The target was an HTH-like domain from Propionibacterium, with the sequence: MSVRYRCIHREEGNYPVRSMCRWAKVSKSGYYAWRNWSKSSIAERREDLTAIIVKFFDESEQTYGYRPYGYRRIHAELTRSGIKASRDMVRKIMAAEGLVA

The starting binder was a nanobody of 117 residues: QVQLQESGGGLVQAGGSLRLSCKASGITSNDYISTWYRQAPGKERELVALIYREHVIYTVDSVKGRFTISRDNVQNTVYLEMNNLKPEDTAVYYCNAYLNSDHGSYWGQGTQVTVSS

The site was a largely helical surface of the target. It comprised an acidic cluster (E44, E47, D48), nonpolar residues (A51, I52, V54, F56), a charged and polar group (K55, D58, E59, Q62), and a helix end running into a loop (S81, G82, I83). Residues are numbered sequentially along each chain, not by an antibody scheme. All structures and binding outcomes were computer predictions, not measurements.

## Variant 1

With D31->E in the binder, predicted binding held about steady. This CDR1 position made no lasting target contact with either acid, so the extra methylene apparently had nothing to engage. The starting design remained the running best.

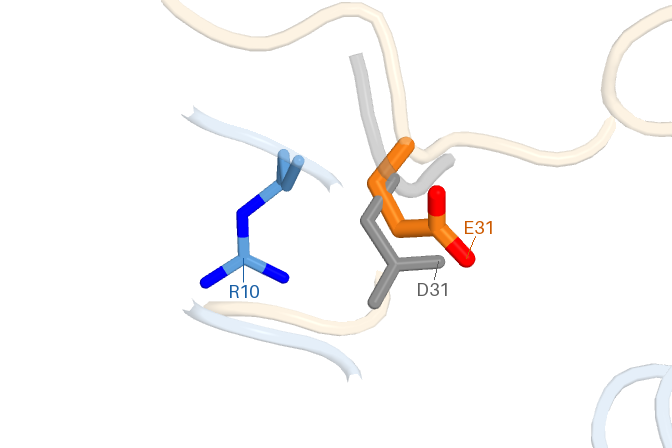
D31->E is shown with target R10, with the old side chain in gray, the new in orange and the target in blue. The close-ups each come from a single predicted structure, whose polar contacts are dashed; the discussion ignores those that don't recur across predictions.

## Variant 2

Consider D31->Y + T35->W, which sharply lowered predicted affinity relative to the running best. In CDR1, D31 had been free of the target and T35 had only grazed target K55. The variant could not be placed reliably. Tryptophan may have been too large for the space, although neither change was tested alone.

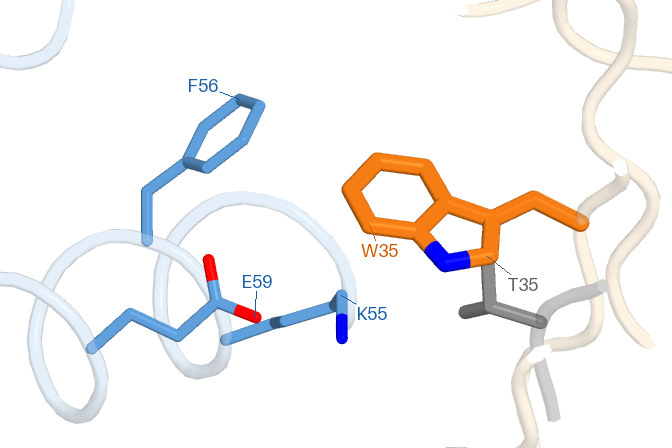
T35->W is shown with target K55, F56 and E59.

## Variant 3

The predicted effect of Y58->D was an increase in binding. The CDR2 tyrosine had rested against target S81, G82 and I83, whereas aspartate only brushed S81 and G82. The binder shifted, and its I57 lost contact with target D48. These losses do not explain the gain, though removing the ring may have let the binder settle more favorably. The change was carried forward.

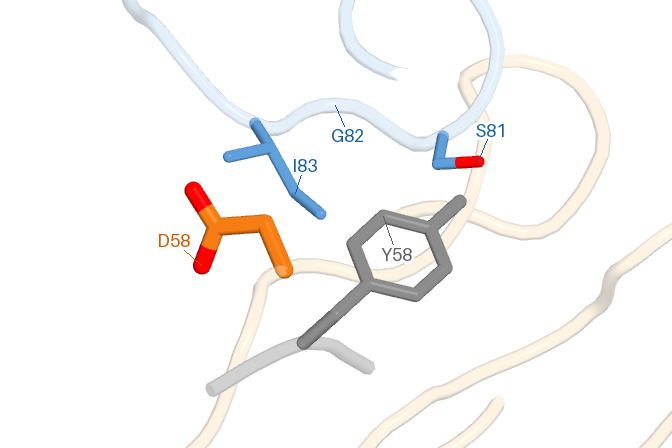
Y58->D is shown with target S81, G82 and I83.

## Variant 4

The binder carrying N96->W fell far short of the running best in predicted binding. N96, at the base of CDR3, had formed a hydrogen bond with target K55, and the variant had no dependable pose. An indole lacks the amide oxygen that accepts such a bond, and it probably crowded the lysine as well.

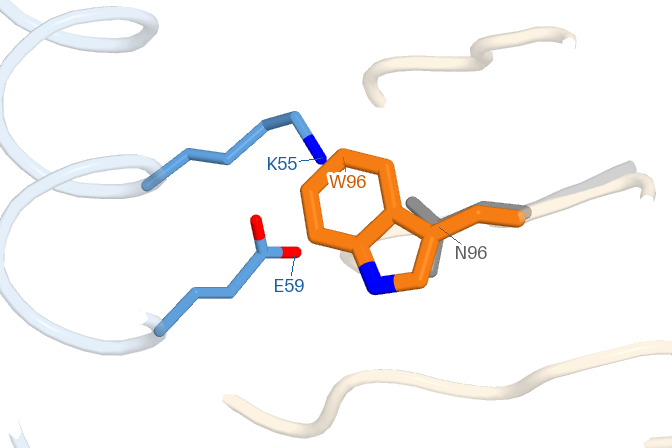
N96->W is overlaid on the earlier pose, with target K55 and E59.

## Variant 5

With L50->K + Y98->D, predicted binding worsened greatly. L50 in CDR2 had lain against target I52, while Y98 in CDR3 had covered target K55 and D58 and hydrogen-bonded to the latter. No clear binding mode emerged. A charge beside a nonpolar residue or an acid facing an acid could each have been responsible.

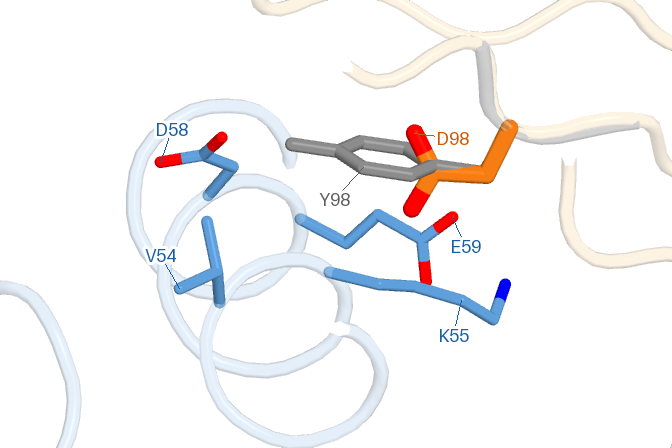
Y98->D is overlaid on the earlier pose, with target V54, K55, D58 and E59.

## Variant 6

Next came T35->Q + Y52->R, which lowered predicted affinity. Binder T35 had lightly touched target K55, and Y52 in CDR2 had leaned on target D48 and A51. Arginine might seem a natural partner for that aspartate, but the variant's placement was uncertain. The cost may have come from losing the aromatic face or from lengthening residue 35.

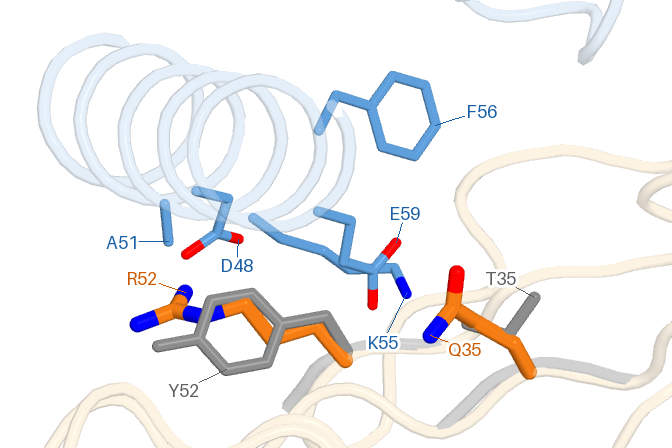
T35->Q + Y52->R is overlaid on the earlier pose, with target D48, A51, K55, F56 and E59.

## Variant 7

For Y98->R, the computed result was a large decrease in binding. The change removed the ring that had contacted target K55 and D58, and no credible pose remained. Arginine could in principle pair with the aspartate, but it would also approach the lysine. This mixed-charge surface seemed to suit a neutral aromatic residue better.

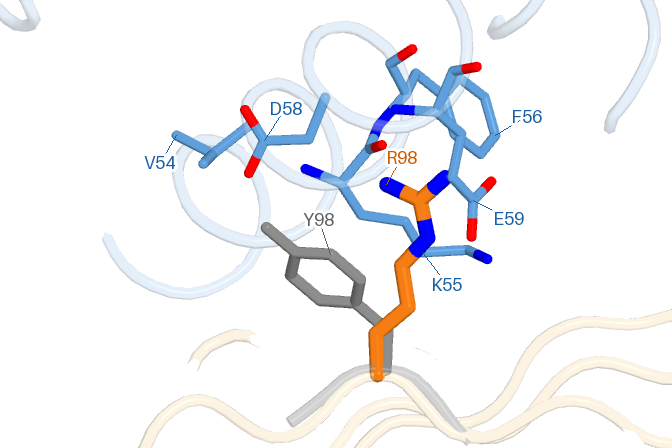
Y98->R is overlaid on the earlier pose, with target V54, K55, F56, D58 and E59.

## Variant 8

Carrying N100->S + S105->G, the binder roughly matched the running best in predicted binding. In CDR3, position 100 lost a faint contact with target A51, and glycine gave up the serine's hydrogen bond to target E59. New hydrogen bonds, from binder N96 to target E59 and from the binder's H103 backbone to target Q62, may have compensated. Neither change was kept.

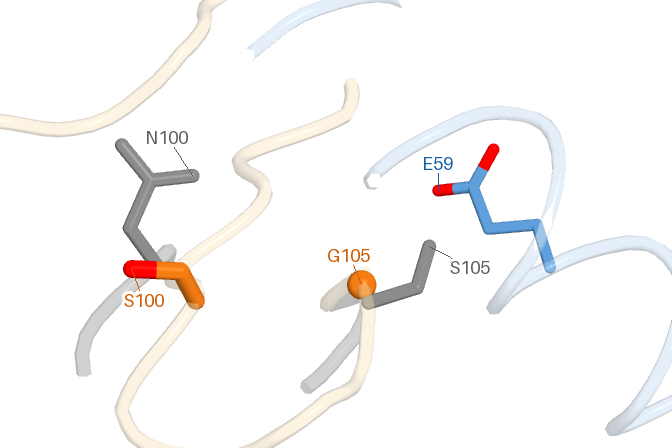
N100->S + S105->G is shown with target E59, the old binder overlaid on the new pose.

## Variant 9

Predicted binding became far worse with N96->K + N100->S. Binder N96 had bonded to target K55, whereas N100 had hardly reached target A51. The variant found no reliable pose. Because N100->S had been tolerated in variant 8, the likelier cause was the new lysine facing the target's lysine.

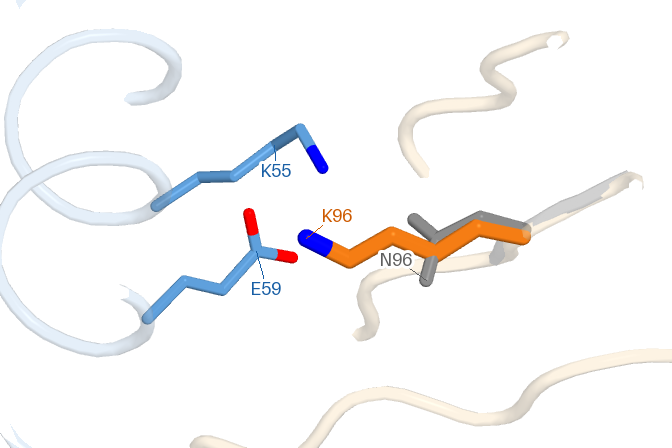
N96->K is overlaid on the earlier pose, with target K55 and E59.

## Variant 10

Relative to the running best, Y52->T + N96->R lowered the expected affinity. The binder adopted a different pose. Its residue 52 left target D48 and A51 to hydrogen-bond with the backbone of target S81, and its residue 96 left target K55 for a salt bridge with target D48. These attractive new contacts apparently did not repay the loss of the original arrangement.

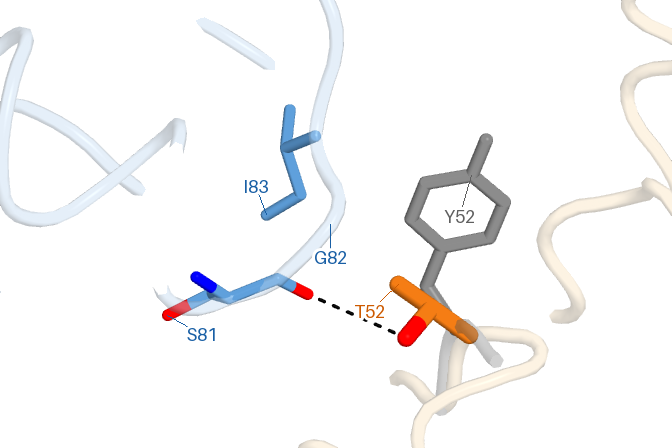
Y52->T is shown with target S81, G82 and I83, the old binder overlaid on the new pose.

## Variant 11

The predicted effect of L50->M on binding was negligible. Methionine kept the leucine's contact with target I52 and also reached target K55 and F56. Binder I57 and H103 gained contacts, but binder I33 lost its packing with target I52, and binder L47 with target F56. The flexible nonpolar side chain seemed merely to redistribute the packing, and leucine was retained.

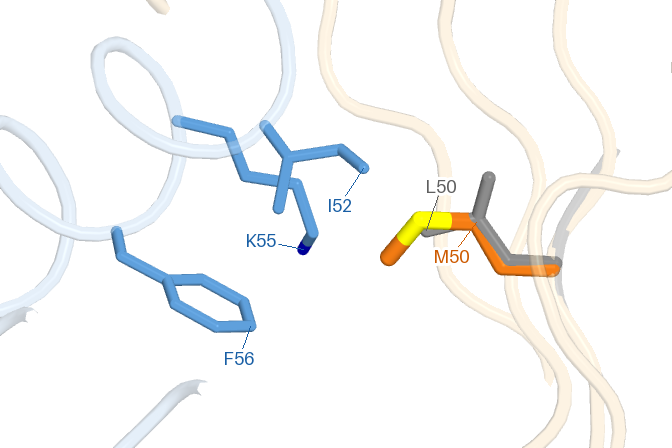
L50->M is shown with target I52, K55 and F56, the old binder overlaid on the new pose.

## Variant 12

The binder bearing I33->F + S105->T was predicted to bind far less well than the running best. I33 in CDR1 had nestled among target A51, I52 and K55, and binder S105 had bonded to target E59. No trustworthy pose was obtained. A rigid ring may have overfilled the isoleucine's space, though the threonine's added methyl group could also have contributed.

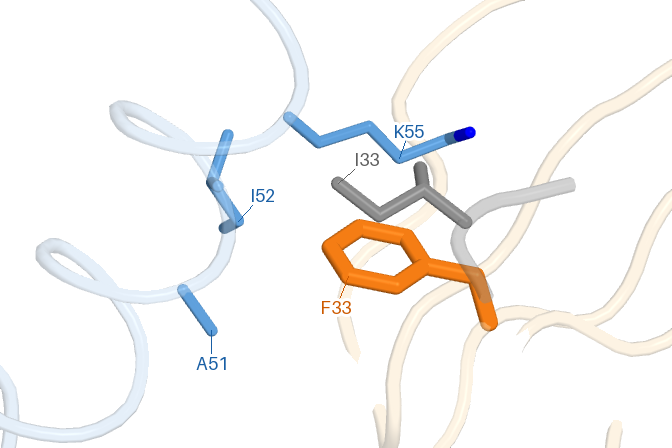
I33->F is shown with target A51, I52 and K55.

## Variant 13

With I33->F + N96->R, modelled binding deteriorated severely. Both original residues had contacted target K55, one by packing and one by a hydrogen bond, and the variant had no well-defined placement. Added bulk and positive charge around that lysine were plausible causes, but their effects could not be separated.

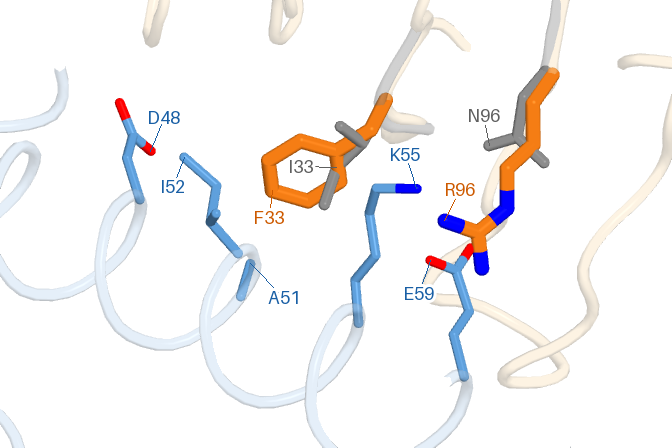
I33->F + N96->R is overlaid on the earlier pose, with target D48, A51, I52, K55 and E59.

## Variant 14

Consider Y98->T, which reduced predicted affinity. Threonine still touched target K55 and hydrogen-bonded to it, but no longer reached target D58. Binder S105 also lost its hold on target E59, while binder E54 gained contact with target H9. The comparison suggested that a hydroxyl alone was insufficient, and that the tyrosine's reach and broad ring mattered.

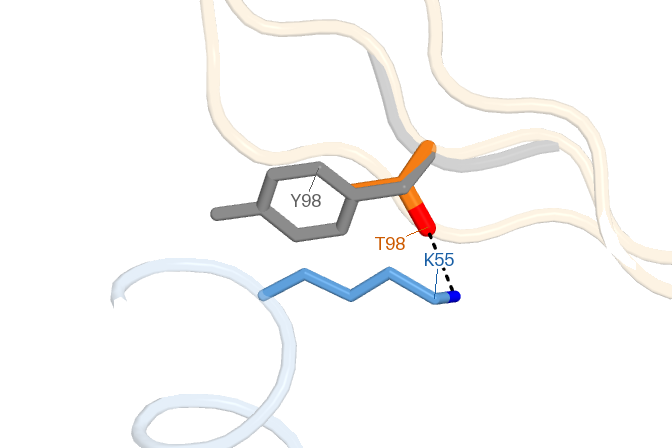
Y98->T is shown with target K55, the old binder overlaid on the new pose.

## Variant 15

For D58->E + H103->R, the computed result was an increase in binding. In CDR2, where aspartate had only skimmed target S81 and G82, the longer glutamate lay against target I83. In CDR3, arginine replaced the histidine's hydrogen bond to target D58 with a salt bridge and also contacted target V54. Either gain could have accounted for the result, and both changes entered the running best.

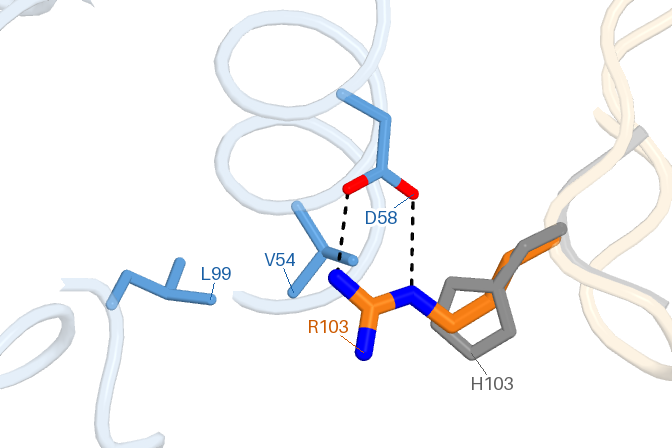
H103->R is shown with target V54, D58 and L99.

## Variant 16

The binder carrying I33->A + Y98->E trailed the running best by a wide margin in predicted binding. Alanine removed most of the side chain that had met target A51, I52 and K55. Glutamate replaced the ring lying across target V54, K55 and D58 with a charge likely to repel that aspartate. The variant could not be positioned with confidence, and either change might have been responsible.

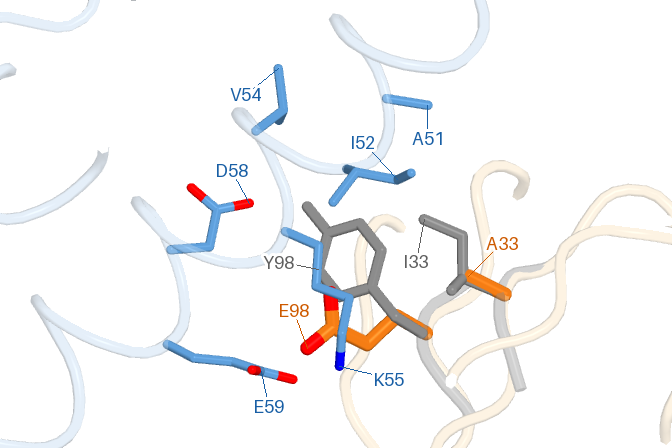
I33->A + Y98->E is overlaid on the earlier pose, with target A51, I52, V54, K55, D58 and E59.

## Variant 17

With H55->K + I57->R in CDR2, predicted binding improved. Histidine had hydrogen-bonded to target E44 and D48, whereas lysine kept the packing against E44 and formed a salt bridge with it. Binder residue 57 made no persistent contact before or after. The salt bridge offered the more direct explanation, but arginine may have added longer-range attraction to the acidic cluster. Both changes were carried forward.

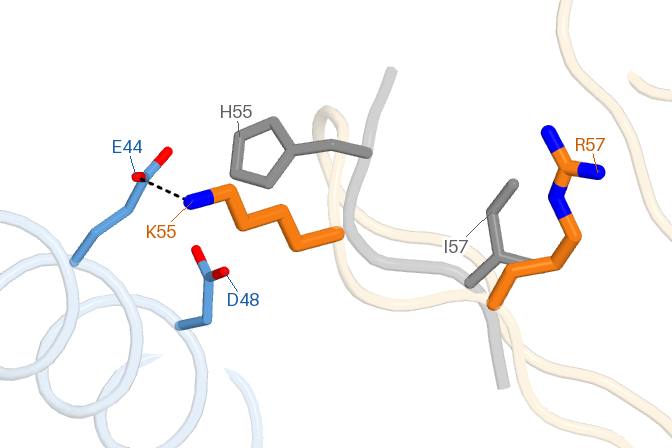
H55->K + I57->R is shown with target E44 and D48.

## Variant 18

Relative to the running best, R53->V + K55->H lowered predicted affinity. R53 in CDR2 had formed salt bridges with target E47 and D48, whereas valine scarcely reached D48. The restored histidine exchanged the salt bridge to target E44 for hydrogen bonds to E44 and D48. Binder L50 and V56 also lost packing with target F56 and I52, respectively. Both changes withdrew positive charge from the acidic cluster, the probable cause of the decline, and neither was kept.

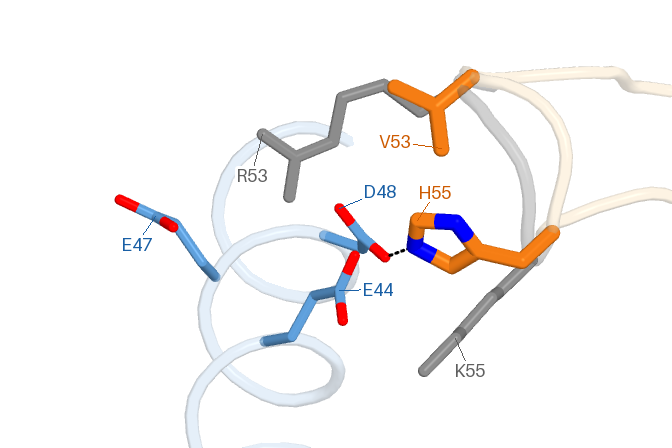
R53->V + K55->H is shown with target E44, E47 and D48.

## The final design

The best design overall was variant 17: QVQLQESGGGLVQAGGSLRLSCKASGITSNDYISTWYRQAPGKERELVALIYREKVRETVDSVKGRFTISRDNVQNTVYLEMNNLKPEDTAVYYCNAYLNSDRGSYWGQGTQVTVSS

It differed from the start by H55->K + I57->R + Y58->E + H103->R and was predicted to bind far better.

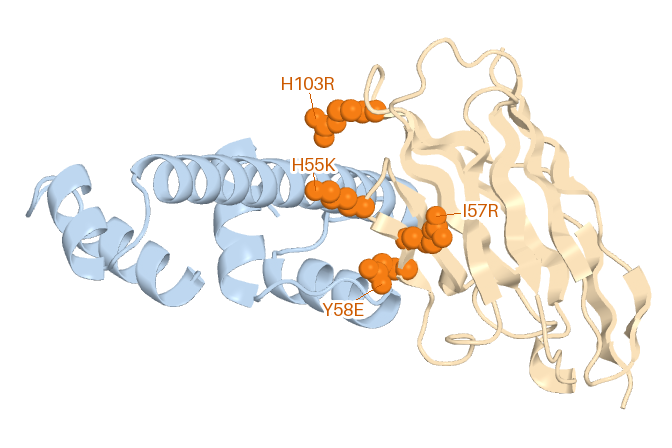
The final complex is shown with the target in pale blue, the binder in pale orange and the side chains that differ from the start as orange spheres.

The predictions favored a closely fitted, uncharged center around target I52 and K55. On the binder, this meant a medium aliphatic side chain at 33, leucine or methionine at 50, and small polar residues at 35 and 96, both of which hydrogen-bonded to target K55 in the final model. It also meant tyrosine at 98, spanning target K55 and D58, and probably at 52, against target D48 and A51. The evidence was firmest at 96 and 98, where single changes reduced predicted binding.

Around that center, the predictions favored long basic side chains facing the target's acids: binder R53 with target E47 and D48, binder K55 with target E44, and binder R103 with target D58. At binder position 58, beside the target loop, an acidic residue was preferred to tyrosine. The changes to avoid were added bulk or charge around target K55, loss of the binder's ring at 98, and removal of the positive charges facing the acidic cluster.